The target is a DUF59 domain-containing protein from a Candidatus Woesearchaeota archaeon.

Target sequence: MISKKELIEIFEDVIDPEINIDIWTMGLIYDYKIEKDRVWIKMTFTTPTCPFGPELIEEIKSKVLNKGLEFCDIDITFEPPWKPSEDLKEMLGIVD

Starting nanobody, numbered sequentially along the chain: EVQLVESGGGVVQPGGSLRLSCVASRIDDTIRVVAWYRQTPGNQRDWLATILKNGNEFYADSVKGRFTVSRDNAKNTVYLQMNSLRPEDTALYYCRDIHDDYWGQGTLVTVSS

Predicted complex (target, then binder):
Amino acid sequence: MISKKELIEIFEDVIDPEINIDIWTMGLIYDYKIEKDRVWIKMTFTTPTCPFGPELIEEIKSKVLNKGLEFCDIDITFEPPWKPSEDLKEMLGIVD
Amino acid sequence: EVQLVESGGGVVQPGGSLRLSCVASRIDDTIRVVAWYRQTPGNQRDWLATILKNGNEFYADSVKGRFTVSRDNAKNTVYLQMNSLRPEDTALYYCRDIHDDYWGQGTLVTVSS
């Protein structure tokens, strides 16, 4: 069974290749549930057409399964639409 | 959850340098994603720089080229190296884990002409 700390560390190691920021800091993880031999993850992307989406999903699954889990289920959603935090806007230079 | 403590502030002449340190208040807490801010009386805190767990660095335009954020994971410490200091850099400086809402007391930097 993976710990919450271990799962968050996996998310911090998964980097969005366009902006060079980890998916946990980006706020792409909306929810997760940890069970004995499985993890369920609810997450999003910055846009529905993210070209790196499949690679990011595969990287997350690989890292989770390498912890000895049998199953990693990832649900992609755009509800609510992704919105950058104020901290992220500062790092990216986004002006709304 | 992770409470960070700033140190290294002081009085320096314009053009001088200081290095600030940011450490966890509890020895068991691991420093992760740290941002530096500064604040003058009556104003909001201004973001200066962020360093990610993987070491990637981000800077506000106002300090880019003069300030450098770094981390030493073996010492569980983040630093802010401030060079070419100006009187307008006089402020109370804070470090914060961006995933937490904790704000320490800060460390005072005074740049006097």
């Amino acid at each position: 069974m993976i710990s919450k700390k271990e799962l968050i560390e996996i998310f911090e190691d998964v980097i969005d290749p366009e902006i060079n920021i980890d998916i946990w800091t980006m706020g792409l993880i909306y929810d997760y549930k940890i069970e004995k031999d499985r993890v369920w993850i609810k997450m999003t992307f910055t846009t529905p057409t993210c070209p790196f989406g499949p690679e990011l999903i595969e990287e997350i699954k690989s890292k989770v399964l390498n912890k000895g889990l049998e199953f990693c289920d990832i649900d992609i959603t755009f509800e609510p639409p992704w919105k950058p935090s104020e901290d992220l806007k500062e790092m990216l230079g986004i002006v709304d | 959850e992770v409470q960070l403590v700033e140190s290294g502030g002081g009085v320096v002449q314009p053009g001088g340098s200081l290095r600030l340190s940011c450490v966890a208040s509890r020895i068991d807490d691991t420093i992760r994603v740290v941002a530096w801010y500064r604040q003058t009386p009556g104003n909001q805190r201004d973001w200066l720089a962020t360093i990610l767990k993987n070491g990637n660095e981000f800077y506000a335009d106002s300090v880019k080229g003069r300030f450098t954020v770094s981390r030493d994971n073996a010492k569980n410490t983040v630093y802010l190296q401030m060079n070419s200091l100006r009187p307008e850099d006089t402020a109370l400086y804070y470090c914060r884990d961006i995933h937490d809402d904790y704000w320490g007391q800060g460390t005072l930097v005074t740049v006097s002409s």

Every structure and binding effect here is a computed prediction rather than a lab measurement.

We begin with F58W/R96K. The binder's F58, in CDR2, rests against the target's I21 and M91, while R96, in CDR3, forms a salt bridge with the target's D87. Under these changes, predicted affinity hardly moves, and the starting design remains the parent sequence. W58 keeps its partners and also reaches the target's L92, and K96 still pairs with D87. Preserving a ring and a positive charge seems to be enough.

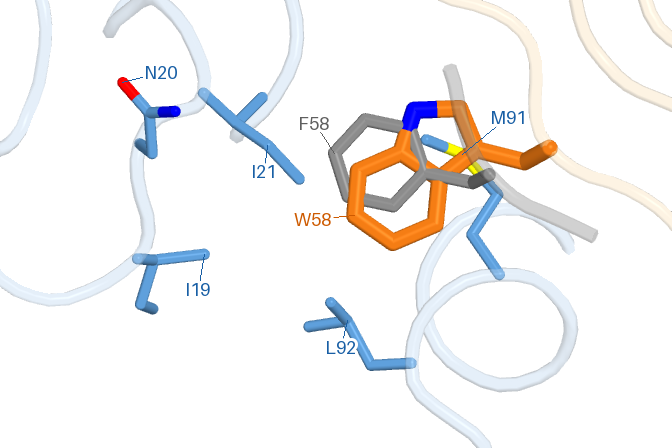
F58W near the target's I21, M91 and L92, with the old side chain in gray, the new one in orange and target residues in blue. Dashes in these pictures mark polar contacts in a single prediction; the text follows the consensus of the predictions, so the two can differ.

Round 2 tries T50V/F58L. Both CDR2 residues touch the target's M91, and F58 also meets I21. With this pair, the binder is predicted to hold the target far less firmly. V50 and L58 stay on M91, but L58 no longer reaches I21. A broad ring may fit here better than a branched side chain, though V50 could share the blame.

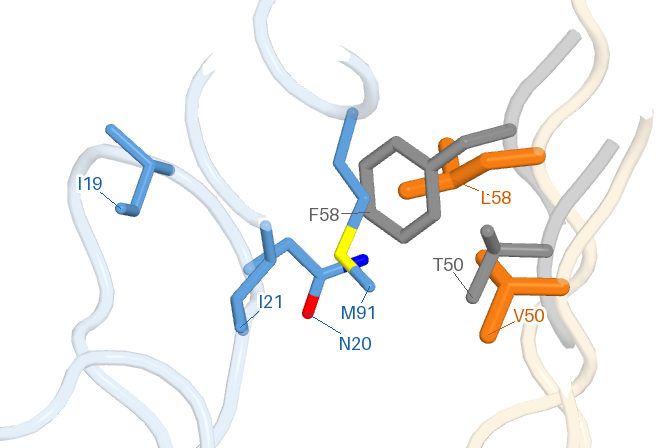
T50V/F58L beside the target's I21 and M91.

Next comes V33A/K53R. In CDR1, V33 only grazes the target's T25; in CDR2, K53 lies against the target's E12 and forms a salt bridge with it. This variant is expected to bind more avidly, and it becomes the parent sequence. A33 has no stable contact, while R53 keeps E12, adds a salt bridge to D13 and hydrogen-bonds to the backbone of E9. Arginine's wide charged tip plausibly suits this acidic patch, although the two changes are not tested separately.

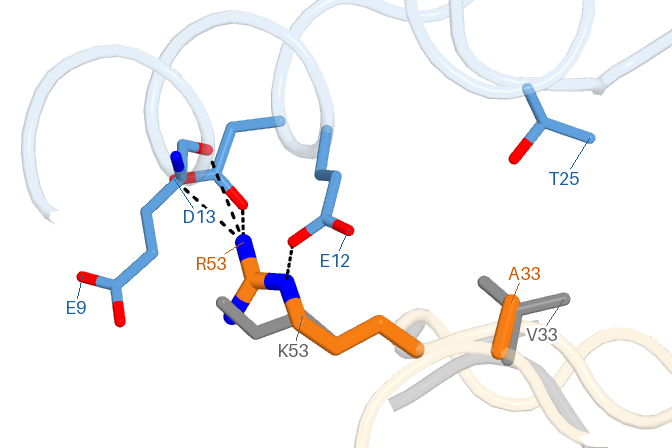
V33A/K53R with the target's E9, E12, D13 and T25.

Round 4 is T30K/L52V/N54K. The binder's L52 sits against the target's I21, while T30 and N54 just brush K5 and I15, respectively. Here, predicted binding gets much worse. K54 finds a salt bridge with the target's D13, but K30 has no lasting partner, and V52 leaves I21 and only skims D22, T25 and M91. The new charge pair may not make up for the lost hydrophobic packing.

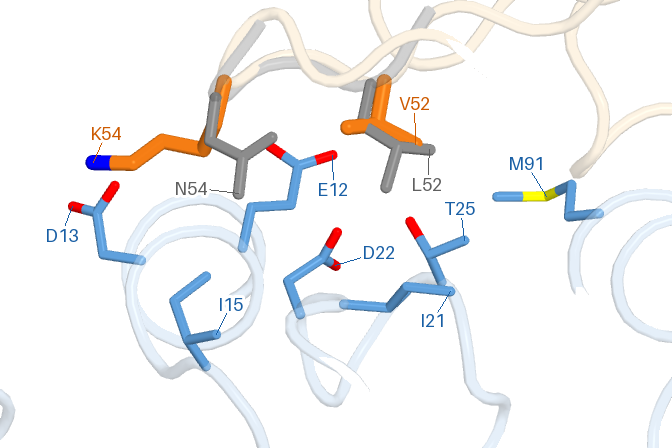
L52V and N54K near the target's D13, I15, I21 and M91.

D29F/A33V alters two CDR1 residues, neither in steady contact with the target. Predicted affinity afterward stands far below that of the parent sequence. No reliable bound structure emerges, so contacts cannot explain the drop. The starting design accommodated V33, which casts suspicion on F29, perhaps through the loop's shape.

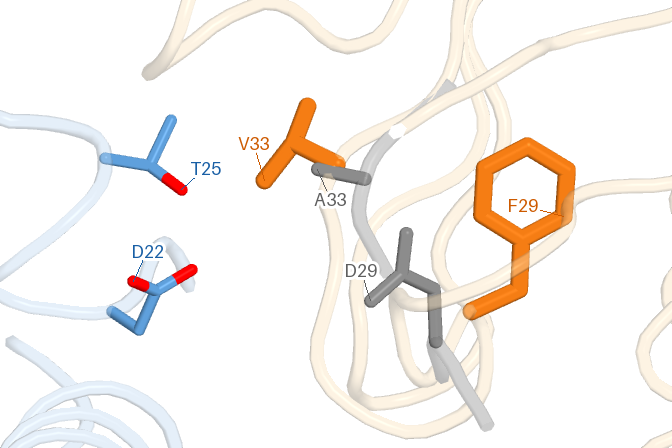
D29F/A33V laid onto the parent's pose, with the target's D22 and T25.

Round 6 introduces T50D/L52K, where the binder's T50 touches the target's M91 and L52 touches I21. This set is predicted to underperform the parent sequence badly, and its position on the target is uncertain. Both changes put a charge against hydrophobic side chains, where giving up surrounding water is probably costly.

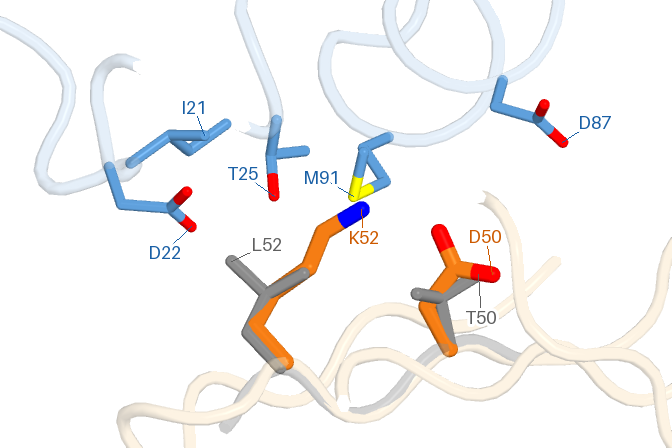
T50D/L52K overlaid on the parent's pose, near the target's I21 and M91.

R32N/T50V follows. CDR1's R32 forms a salt bridge with the target's E12, and T50 leans on M91. Under these changes, modelled affinity moves downward. V50 keeps M91, but the short, neutral N32 scarcely reaches E12, and the binder's L52 slips off I21. Losing the salt bridge is a likely contributor.

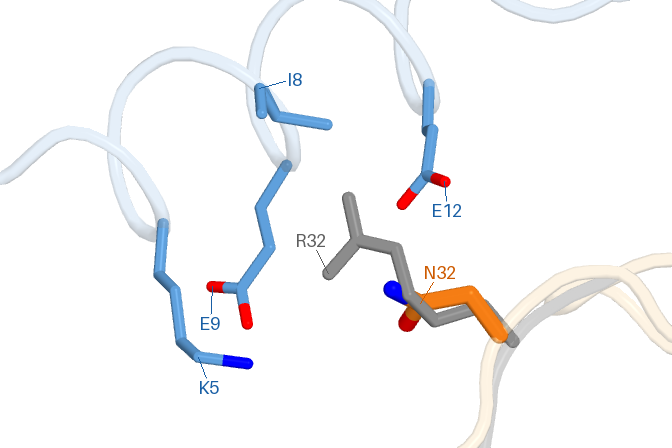
R32N facing the target's K5, I8, E9 and E12.

In round 8, the changes are D28N/F58R. The binder's D28 has no regular partner, while F58 covers the target's I21 and M91. The resulting binder is predicted to grip less firmly. N28 stays unengaged, and R58 keeps both contacts while adding hydrogen bonds to the backbone of I19 and M91. The contacts alone don't explain the decline, but a charge may be a poor substitute for a ring on this greasy surface.

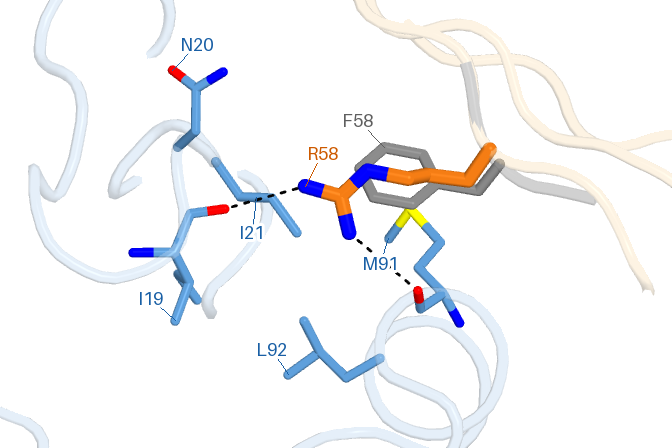
F58R among the target's I19, I21 and M91.

Round 9 combines R32K/N54I/I98L. R32 pairs with the target's E12, N54 grazes I15, and CDR3's I98 rests on D87. This variant is expected to bind less avidly than the parent sequence. I54 settles against I15 and L98 stays on D87, but K32 loses the salt bridge. Position 32 may need arginine's reach as well as its charge.

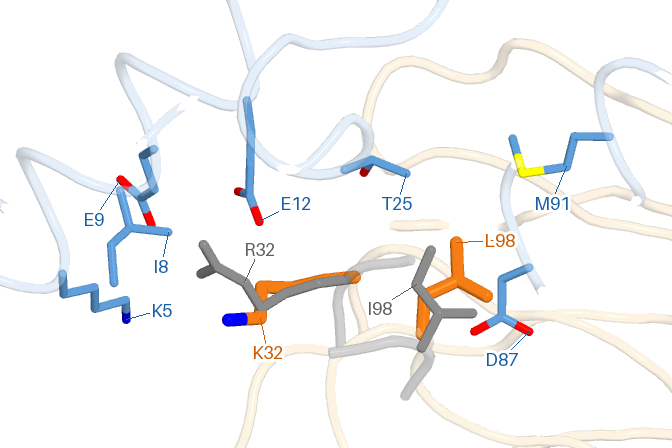
R32K and I98L with the target's E12, T25 and D87.

Then comes N54S/H99R. The binder's N54 lightly touches the target's I15, and H99, in CDR3, lies against W24 and T25. For this pair, predicted binding gets worse. S54 makes no steady contact, while R99 stays on W24 and hydrogen-bonds to its backbone but leaves T25. These small shifts don't reveal which change is responsible.

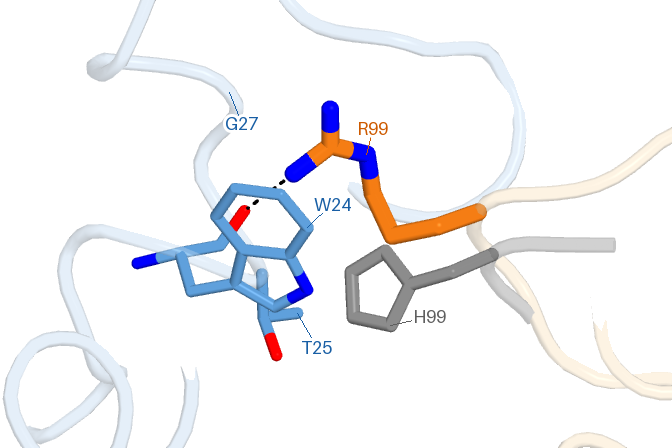
H99R beside the target's W24, T25 and G27.

Round 11 tests T30E/R96K/I98G. The binder's T30 skims the target's K5, while R96 and I98 both meet D87, by salt bridge and by packing, respectively. Computed affinity ends up far below the parent's, with no dependable model of the complex. K96 was tolerated in round 1, so E30 and G98 are likelier causes. Glycine removes a packing side chain and may loosen CDR3.

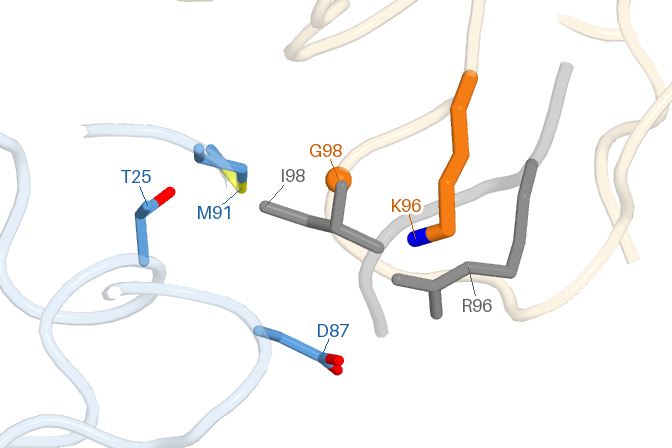
R96K and I98G near the target's T25, D87 and M91.

R96K/H99R/D101G falls entirely within CDR3. R96 pairs with the target's D87, H99 touches W24 and T25, and D101 has no stable partner. This set is predicted to outperform the parent sequence and takes its place. K96 keeps the salt bridge, and R99 bonds to the W24 backbone while retaining T25. The binder's A33 and I98 also settle onto T25. G101 stays out of contact, but removing an aspartate could reshape the loop or ease repulsion from an acidic target. Since K96 and R99 each appeared earlier without a gain, the combination may be what matters.

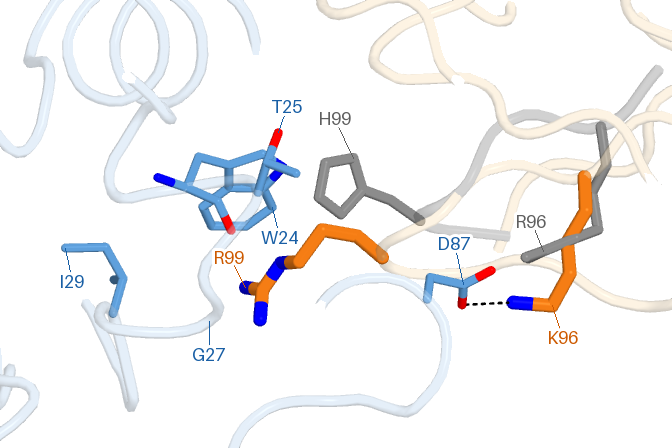
R96K and H99R with the target's W24, T25, I29 and D87.

Round 13 applies A33V/R53K, restoring two starting residues. A33 now sits against the target's T25, and R53 packs and pairs with E12. Under this reversal, predicted affinity falls. V33 only brushes T25, and K53 touches E12 without a salt bridge. As in round 3, alanine with arginine appears to be the better fit.

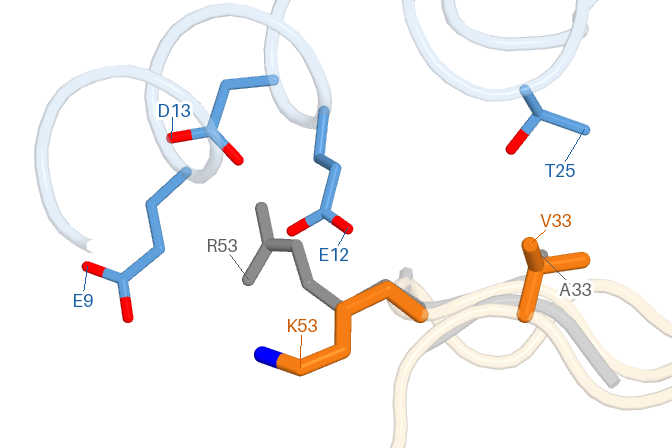
A33V/R53K near the target's E12 and T25.

R53N/N54G/F58L reworks CDR2, where R53 pairs with the target's E12, N54 grazes I15, and F58 meets I21 and M91. With these changes, the modelled hold on the target is much weaker. N53 trades the salt bridge for a hydrogen bond, G54 has no steady partner, and L58 keeps only M91. Giving up both a charge and a ring probably adds up, and the result echoes the earlier F58L variant.

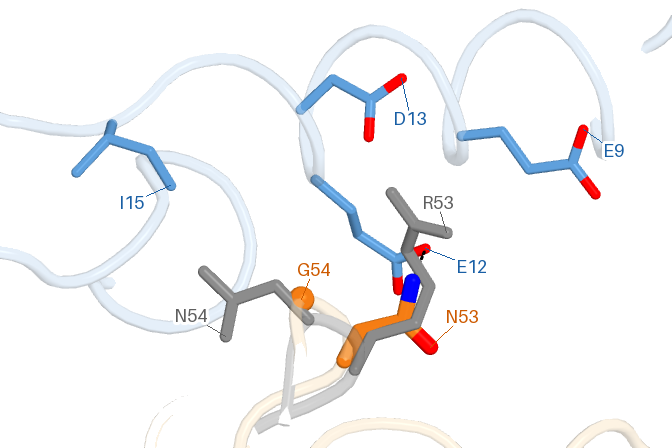
R53N and N54G beside the target's E12, D13 and I15.

Round 15 is F58S/I98K. The binder's F58 lies on the target's I21 and M91, and I98 on T25 and D87. This variant is expected to bind far less avidly, and no trustworthy pose is found. Lysine near D87 might look attractive, but both changes replace hydrophobic side chains that probably help seat the binder.

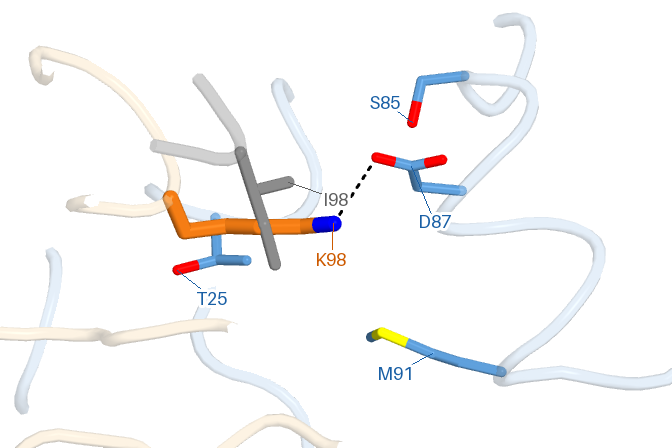
I98K near the target's T25, D87 and M91.

Next is A33Q/T50G/R53Y. A33 touches the target's T25, T50 touches M91, and R53 forms its salt bridge with E12. Predicted binding stays about where it was, so the parent sequence is kept. Q33 holds T25 and hydrogen-bonds to E12, while Y53 lies against E12. G50 loses M91, but the binder's I98 picks it up, and framework W47 gains a hydrogen bond to the target's D87. These additions may offset the losses, suggesting that R53 and T50 are replaceable in the right company.

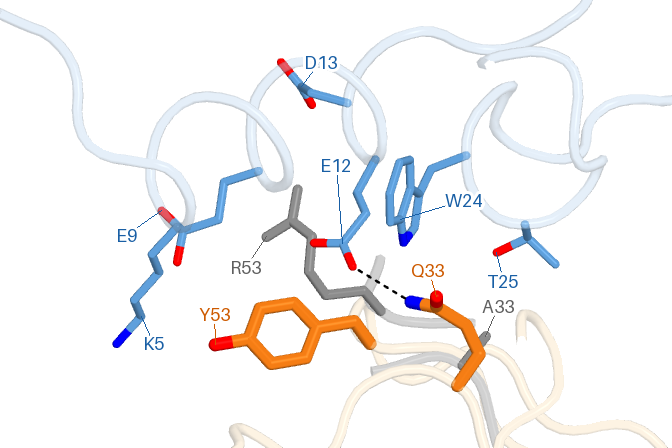
A33Q and R53Y with the target's E9, E12 and T25.

Round 17 brings R32Q/L52I. R32 now packs against the target's I8 and E12 alongside its salt bridge, and L52 rests on I21. Predicted affinity afterward stands below the parent's. I52 keeps I21 and adds M91, but Q32 disengages, and the binder's R99 loses its bond to the W24 backbone. As with asparagine and lysine, replacing R32 looks like the costly part, though it is never changed alone.

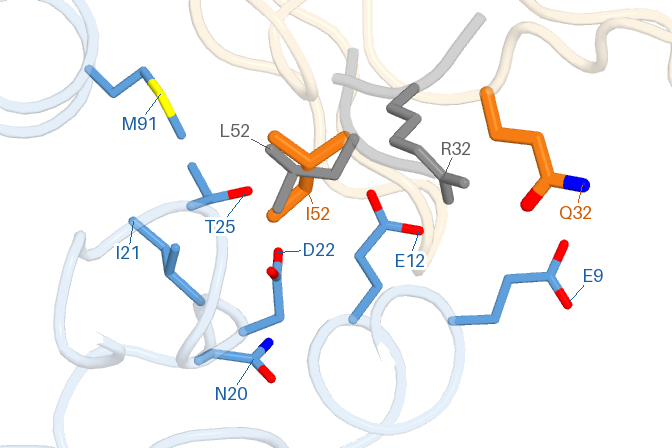
R32Q/L52I with the target's E12, I21 and M91.

Round 18 tries N56R/D100E. CDR2's N56 hydrogen-bonds to the backbone of the target's N20, while CDR3's D100 has no steady contact. This pair is predicted to outperform the parent sequence and is carried forward. R56 keeps the backbone bond, E100 just brushes the target's W24, and the binder's F58 comes off I21. Those contacts don't explain the gain, although extra positive charge may help against an acidic target.

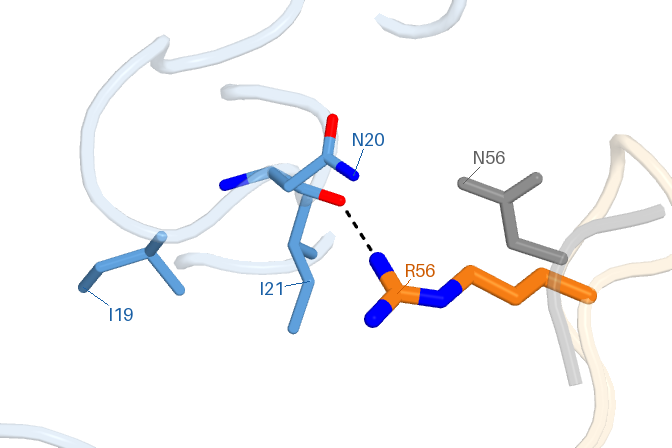
N56R beside the target's I19, N20 and I21.

That last variant is the best overall. It carries V33A/K53R/N56R/R96K/H99R/D100E/D101G, has a confidently modelled interface, and is predicted to bind far better than the starting design.

Final sequence: EVQLVESGGGVVQPGGSLRLSCVASRIDDTIRAVAWYRQTPGNQRDWLATILRNGREFYADSVKGRFTVSRDNAKNTVYLQMNSLRPEDTALYYCKDIREGYWGQGTLVTVSS

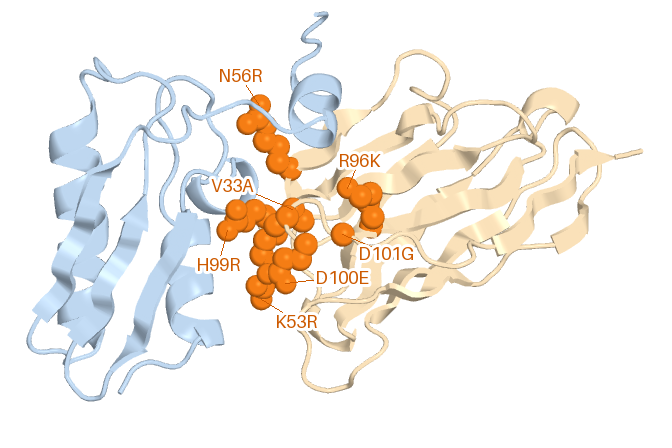
The final complex, with the target in pale blue, the binder in pale orange and the changed side chains as orange spheres.

The predictions favor a binder that meets this target's acidic residues with positive charges and covers its hydrophobic patch with uncharged side chains. For the target's E9 and E12, that means arginine at binder position 32 and preferably at 53, with alanine at 33 against T25. The target's D87 takes lysine or arginine at 96, supported by I98 and a hydrogen bond from framework Y37. Around the target's I21 and M91, the favored residues are W47, T50, L52 and an aromatic ring at 58. In the best combination, R56 and R99 bond to the target's backbone, R56 at N20 and R99 at W24 and I29.

The same predictions argue against charges at binder positions 50, 52 and 58, against replacing R32 or I98, and against losing the ring at 58. Because every round changes several residues, these preferences are firmer for combinations than for any single change, and an added salt bridge or hydrogen bond is no guarantee of better predicted binding.